How can a binder grip a surface where acidic side chains and exposed backbone lie among small hydrophobic patches? It has to cover the patches while giving polar groups something in return for the water they lose. That is the problem posed by the strands and loops of this site on an RmlC-type cupin domain-containing protein from Pseudomonadota.

Target sequence: MIVDENMPNLADIKPEDRRVSNIRNGKFVTLISDGVEDGSVLQLNDDKPLGTGFHIYRMAAGETTVAHQHASDEEFYIIEGDIIDHDVTRYGAGDLVWLRKGTEHTSYSPNGCLIVVYLEA

The starting design is a 69-residue minibinder that meets the site with two helices: NLTLAERQLAAIKRMSRFLPGSIARLKAMEAAGDDSAEGKELRRLLGEFIDSLAKKLKRHIDQYIKDNQ

Predicted starting complex, target first:
Amino acid sequence: MIVDENMPNLADIKPEDRRVSNIRNGKFVTLISDGVEDGSVLQLNDDKPLGTGFHIYRMAAGETTVAHQHASDEEFYIIEGDIIDHDVTRYGAGDLVWLRKGTEHTSYSPNGCLIVVYLEA
Amino acid sequence: NLTLAERQLAAIKRMSRFLPGSIARLKAMEAAGDDSAEGKELRRLLGEFIDSLAKKLKRHIDQYIKDNQ
């Protein structure tokens, strides 16, 4: 049996295979829904449509989201602030939320919020 | 694929479906009369939400009219 001299090594992660963003200095982009502002996002995955994939979503105080229905599950974590869904379910900092695909909702943030979101387009 | 006008109308329709239900919910909560701090806060928040949703819906309607003049 011949020993292969090119044994596998654990390579460093290539620059093109890693992406890092930080809420303190990242570039939040205004999300426009049909010409109307709909919060802002720190987009992590540039290959995905804005406001999809794993991203940070920010709402200003007194904002309401565009009502939407998703083709996939929506999962999110409240970093800070608060949000209330149309059925008066409240979420606050530390809450981890799953909404089954096909769920339609709109949400209101009385004090503004910062949320980690995963959502496929 | 939807055109811009079709997407705008769909968004308006979706948002408008929530207003009657939210108003009915607020009326039911008022009738139930939960005098706890939490009950009062939820009614206040739902009232603010209804106002905010109506304003958002109006902005979408105004934008649709502007884009399709």
């Amino acid at each position: 049996m011949i020993v292969d001299e090119n044994m596998p090594n654990l390579a460093d992660i290539k620059p093109e295979d890693r992406r890092v963003s930080n809420i303190r200095n990242g570039k939040f982009v205004t999300l426009i829904s049909d010409g109307v502002e709909d919060g802002s996002v720190l987009q992590l995955n540039d290959d995905k449509p804005l406001g999809t994939g794993f991203h940070i979503y920010r709402m200003a105080a007194g904002e309401t989201t565009v009502a939407h229905q998703h083709a996939s599950d929506e999962e999110f974590y409240i970093i800070e602030g608060d949000i209330i869904d149309h059925d008066v379910t409240r979420y606050g900092a530390g809450d981890l939320v799953w909404l089954r695909k096909g769920t339609e909702h709109t949400s209101y943030s009385p004090n503004g919020c910062l949320i980690v979101v995963y959502l496929e387009a | 694929n939807l055109t811009l006008a079709e997407r705008q109308l769909a968004a308006i329709k979706r948002m408008s479906r929530f207003l009657p239900g939210s108003i009915a919910r607020l009326k039911a909560m008022e009738a139930a009369g939960d005098d706890s701090a939490e009950g009062k806060e939820l009614r206040r928040l739902l009232g603010e939400f209804i106002d905010s949703l109506a304003k958002k819906l109006k902005r979408h309607i105004d934008q649709y009219i502007k884009d399709n003049q």

Every structure and outcome here is computed, with no binding measurement behind it. Each variant is built on the running best and compared with it.

## L4Y + M15Q

Is L4Y + M15Q predicted to bind less or more avidly than the starting design? More avidly, so it becomes the running best.

On helix 1, Y4 rests against target D34, which leucine only grazed. Binder M15 simply lay against target A67; glutamine keeps that contact, reaches V66, and hydrogen-bonds to T106 and the backbone of T65 and A67. An amide plausibly suits this exposed backbone, though neither change is tested alone.

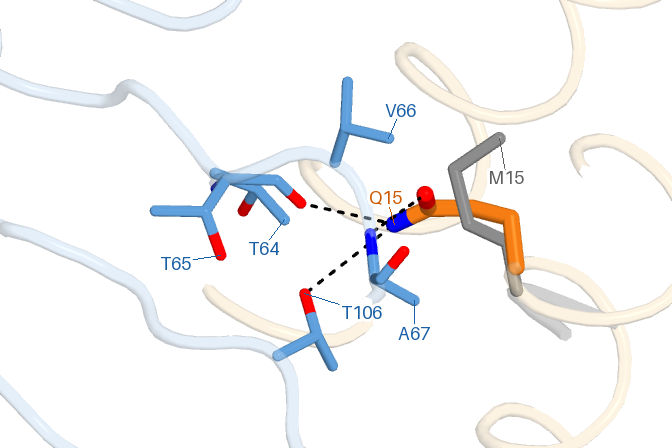
M15Q, with the old side chain gray, the new one orange, and target residues including T65, A67 and T106 blue. Only one of the repeated predictions is pictured each time, with dashes for its possible hydrogen bonds; the description keeps to bonds found in a majority of the models.

## K56L

Is K56L expected to keep, gain or lose binding? It is likely to keep it, and the running best stays.

On helix 2, K56 forms a salt bridge with target E63 and hydrogen-bonds to the backbone of E37 and T64. Leucine exchanges these for packing against T64 and V66, so hydrophobic burial may offset the lost polar bonds.

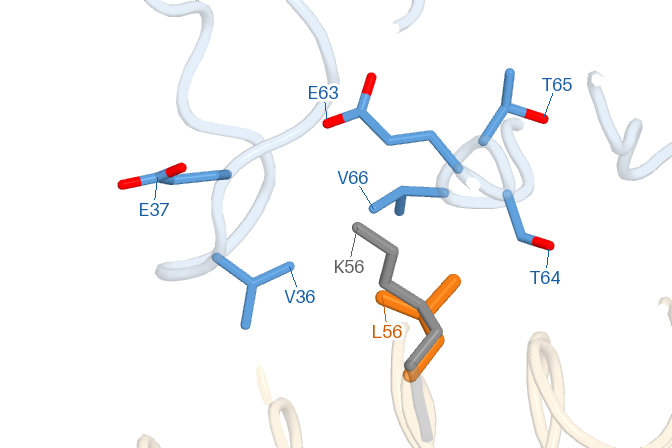
K56L beside target E37, E63, T64 and V66.

## L42Y + Q63F

Is L42Y + Q63F better, worse or the same for predicted binding? Far worse, and both changes are dropped.

On helix 2, Y42 presses on target V88 and R90, which leucine only brushed, while F63 lies against G35 as glutamine did. Binder Y4 loses target D34. The rings may be awkward to accommodate, but the contacts do not explain so large a decline.

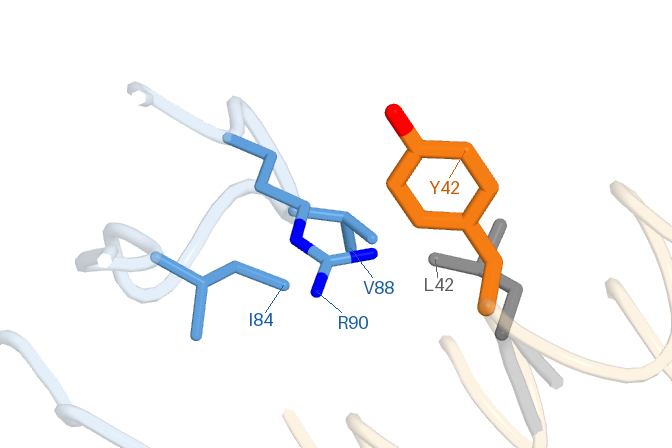
L42Y near target I84, V88 and R90.

## F18M + Q63R

Should F18M + Q63R go forward? No; the pair is predicted to undermine binding.

Binder F18, on helix 1, spans target A67, H86, E104, H105 and T106. Methionine misses both histidines, and binder Q15 loses part of its hold. R63 adds a hydrogen bond to the backbone of target G35, apparently too little to compensate.

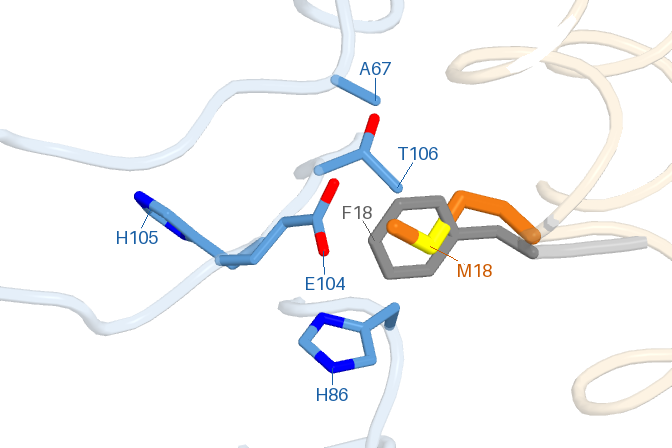
F18M among target A67, H86, E104, H105 and T106.

## E48M + Q63S

Does E48M + Q63S bind less or more avidly in the model? About equally, so it is not adopted.

On helix 2, M48 still leans on target Y108 but gives up glutamate's hydrogen bond to it. Binder S63 gains one to the backbone of target G35. Either these bonds matter little or the changes cancel.

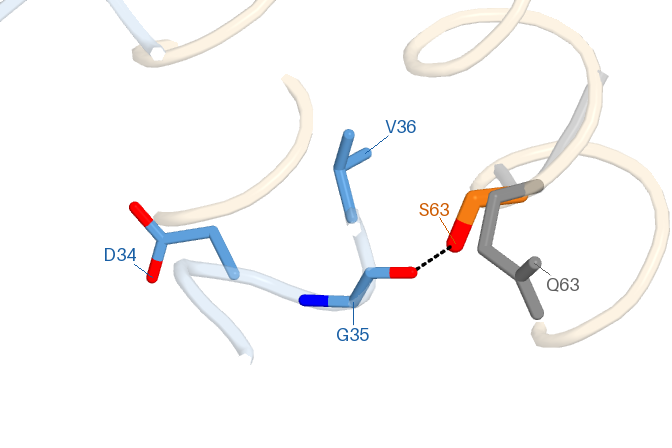
Q63S beside target D34, G35 and V36.

## Y4H + R25E

Would you expect Y4H + R25E to keep, gain or lose binding? It is predicted to lose binding and is set aside.

The smaller H4 no longer settles on target D34. Further along helix 1, R25 lay against target D87 and V88, whereas glutamate only skims V88. Lost packing and repulsion from D87 could both contribute.

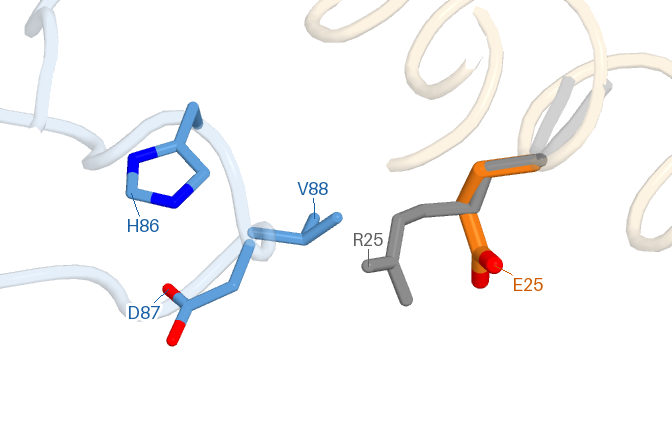
R25E near target H86, D87 and V88.

## R25S + F49Y

Is R25S + F49Y better, worse or the same as the running best? Its computed binding is worse, so neither change stays.

Serine loses arginine's reach to target D87 and V88. Binder F49, on helix 2, covers target I84 to H86 and T106 to Y108. Tyrosine hydrogen-bonds to T106 but keeps packing only with H86 and Y108. Its hydroxyl may displace the ring, although R25S could also account for the decline.

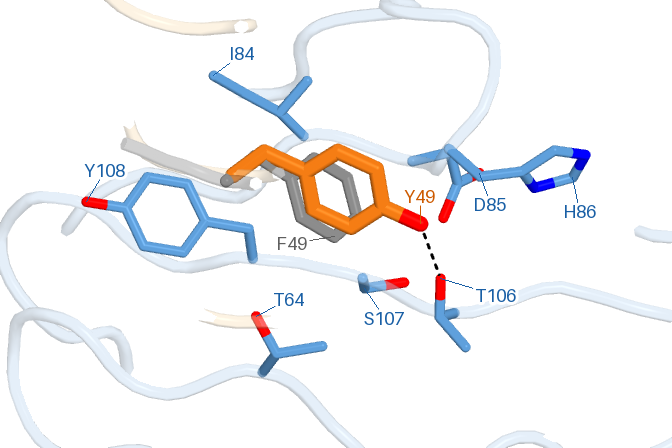
F49Y against target I84, H86, T106 and Y108.

## F49T + K56R

Does F49T + K56R belong in the design? No; it weakens modelled binding.

R56 preserves lysine's polar bonds and adds contact with target T65 and V66. T49, however, retains only target Y108 from the broad patch under phenylalanine, and binder Q15 loosens. A small polar side chain probably leaves that patch poorly covered.

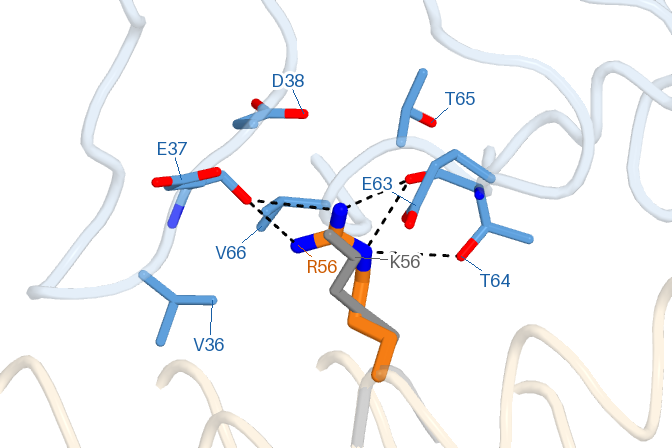
K56R beside target E37, E63, T64, T65 and V66.

## S22D + F49V

Is S22D + F49V predicted to bind less or more avidly? Less avidly, leaving the running best in place.

Position 22, on helix 1, hardly meets target H86 with either side chain. V49 reaches target I84 and H86 but not the T106 to Y108 strand. This suggests that position 49 needs size as well as hydrophobicity, though the added negative charge may also cost something.

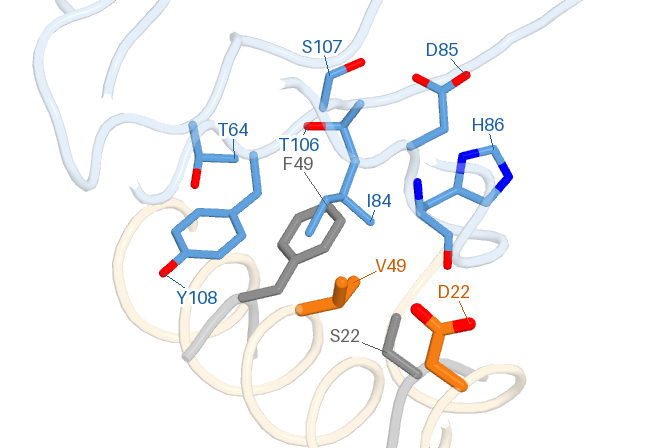
S22D + F49V, with target I84, H86, T106 and Y108.

## R14W + K56M

Is R14W + K56M likely to keep, gain or lose binding? A large loss is predicted, and the pair is discarded.

On helix 1, W14 keeps the backbone bond to target A67 and spreads over H68, Q69 and E104, but forfeits arginine's salt bridge to D34. M56 trades lysine's polar bonds for contact with target V66. Since K56L was tolerated, suspicion falls on tryptophan, or on removing two positive charges together at an acidic site.

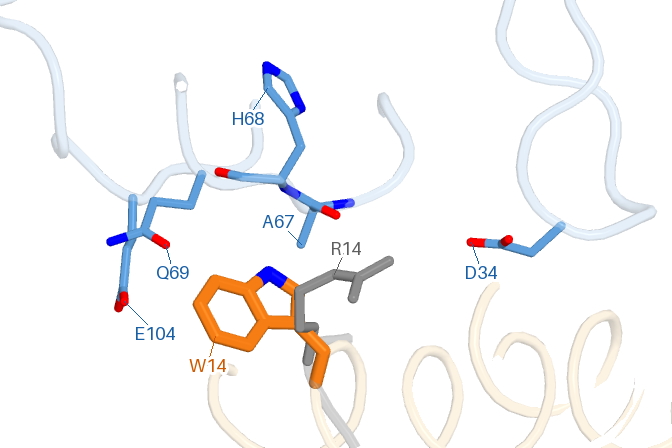
R14W among target D34, A67, H68, Q69 and E104.

## R25L

Is R25L alone better, worse or the same for binding? Worse, by prediction, so arginine stays.

Leucine holds on to target V88 but loses D87. Hydrophobic contact seems insufficient here, where a long, positive side chain can also reach the acidic loop.

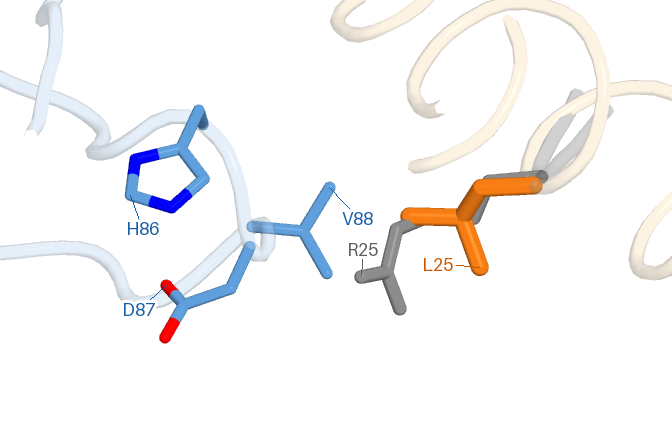
R25L beside target H86, D87 and V88.

## F18M

Should F18M be taken forward by itself? No; it is expected to weaken binding.

Target H86 and H105 again lose contact, and binder Y4 and Q15 shed contacts too. The earlier decline therefore needs no help from Q63R. A flat ring probably fills this space better than a flexible chain.

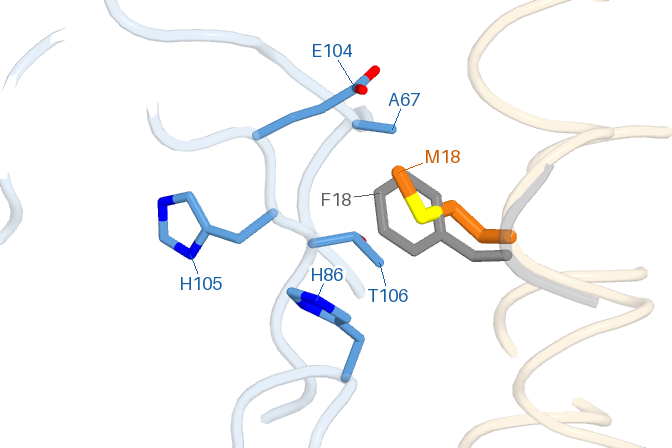
F18M with target A67, H86, H105 and T106.

## F18R + F49L

Would F18R + F49L bind less or more avidly? Less avidly in the model, so both phenylalanines remain.

R18 forms a salt bridge with target E104 but sacrifices the ring's packing, and L49 covers only target T106 and Y108. Binder R14 and Q15 also lose bonds to the target backbone. The new charge pair apparently cannot repay these losses.

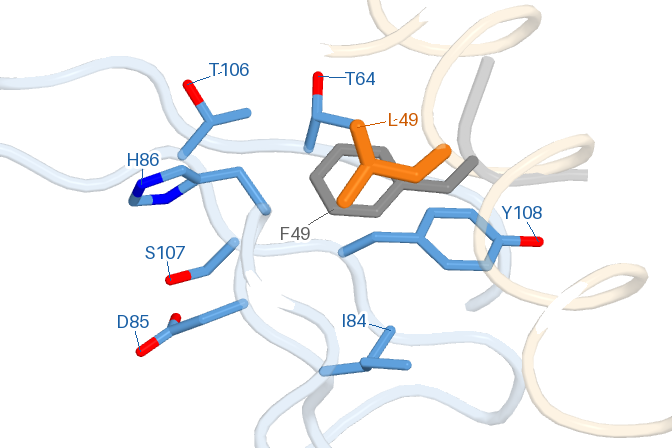
F49L near target I84, H86, T106 and Y108.

## R25L + E48R

Is R25L + E48R expected to keep, gain or lose binding? It is likely to lose binding and is not kept.

R48 engages target Y108 much as glutamate did, and this time L25 touches both target D87 and V88. The contacts offer little explanation, but R25L was unfavorable alone, which hints that charge matters at position 25.

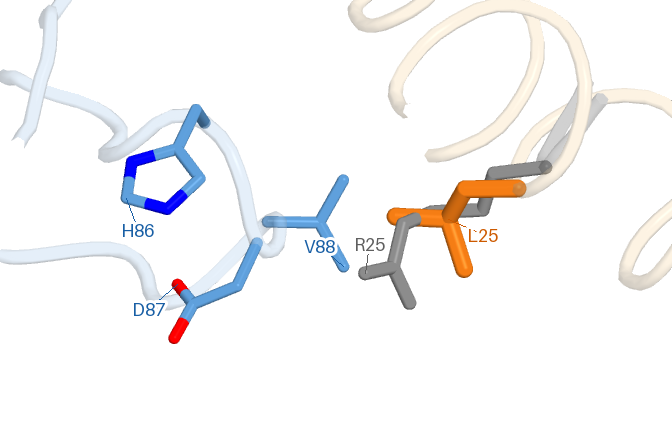
R25L with target H86, D87 and V88.

## A11K + H60M

Is A11K + H60M better, worse or the same for predicted binding? Better, and it becomes the running best.

On helix 1, A11 merely touched target D34; lysine adds a salt bridge as binder R14 gives up its own. Binder Y4 and Q8 also gain bonds to the D34 backbone. On helix 2, M60 keeps histidine's contact with target V36 but loses V66. The network around D34 is a plausible cause, though the changes are not separated.

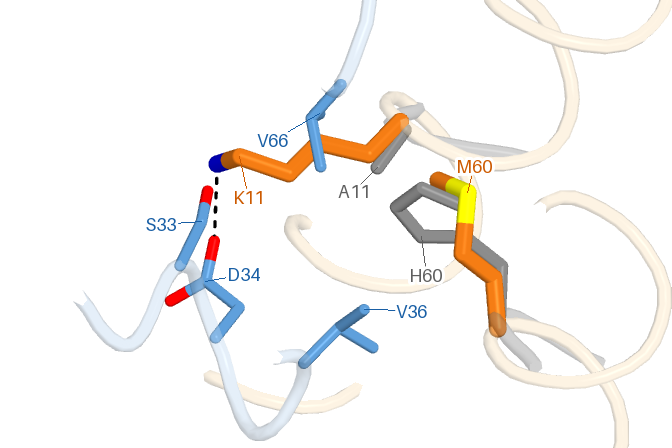
A11K + H60M near target S33, D34, V36 and V66.

## P20D

Should P20D be carried forward? Yes; it is predicted to boost binding.

Neither proline nor aspartate at this helix 1 position makes lasting contact with the target. Elsewhere, binder K11 gains a hydrogen bond to target S33, and binder R25 bonds to the backbone of target H86 while leaving V88. Proline cannot donate a helical hydrogen bond, so replacing it may let the helix sit more favorably.

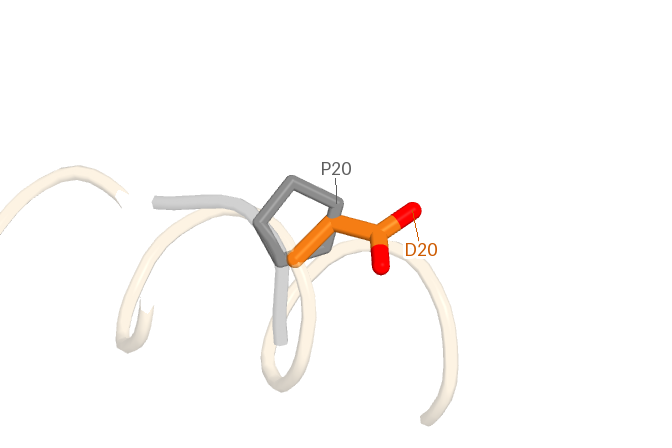
P20D, with no target residue close enough to be drawn.

## What the predictions favor

The best design carries L4Y + A11K + M15Q + P20D + H60M. Its predicted binding is far better than the starting design's, and its interface is modelled with confidence.

Final sequence: NLTYAERQLAKIKRQSRFLDGSIARLKAMEAAGDDSAEGKELRRLLGEFIDSLAKKLKRMIDQYIKDNQ

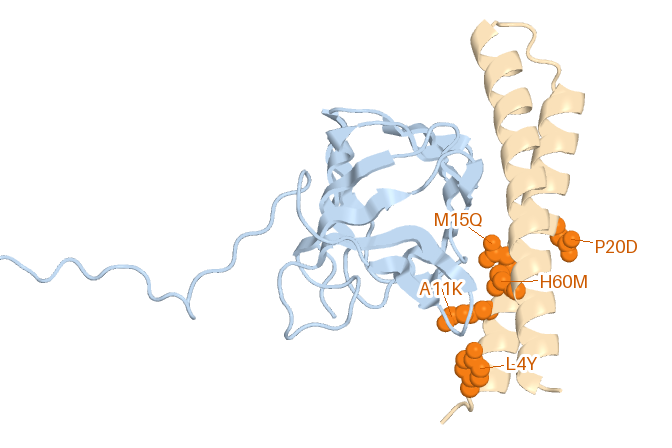
The final complex, with the target pale blue, the binder pale orange, and side chains that differ from the start as orange spheres.

The predictions favor phenylalanines at binder positions 18 and 49, covering the surface around target H86 and T106. Around them they favor long, positive side chains near the target's acids: R7 and K11 at D34, R14 and R17 at E104, and R25 at D87. Exposed target backbone appears well served by hydrogen-bonding side chains such as binder Y4, Q8, Q15 and S52, and helix 1 fares better with aspartate than proline at 20.

Binder positions 48, 56 and 63 show some latitude. The predictions argue against replacing either phenylalanine or R25, and most strongly against L42Y + Q63F and R14W + K56M, pairs that bring large rings to the edges of the interface.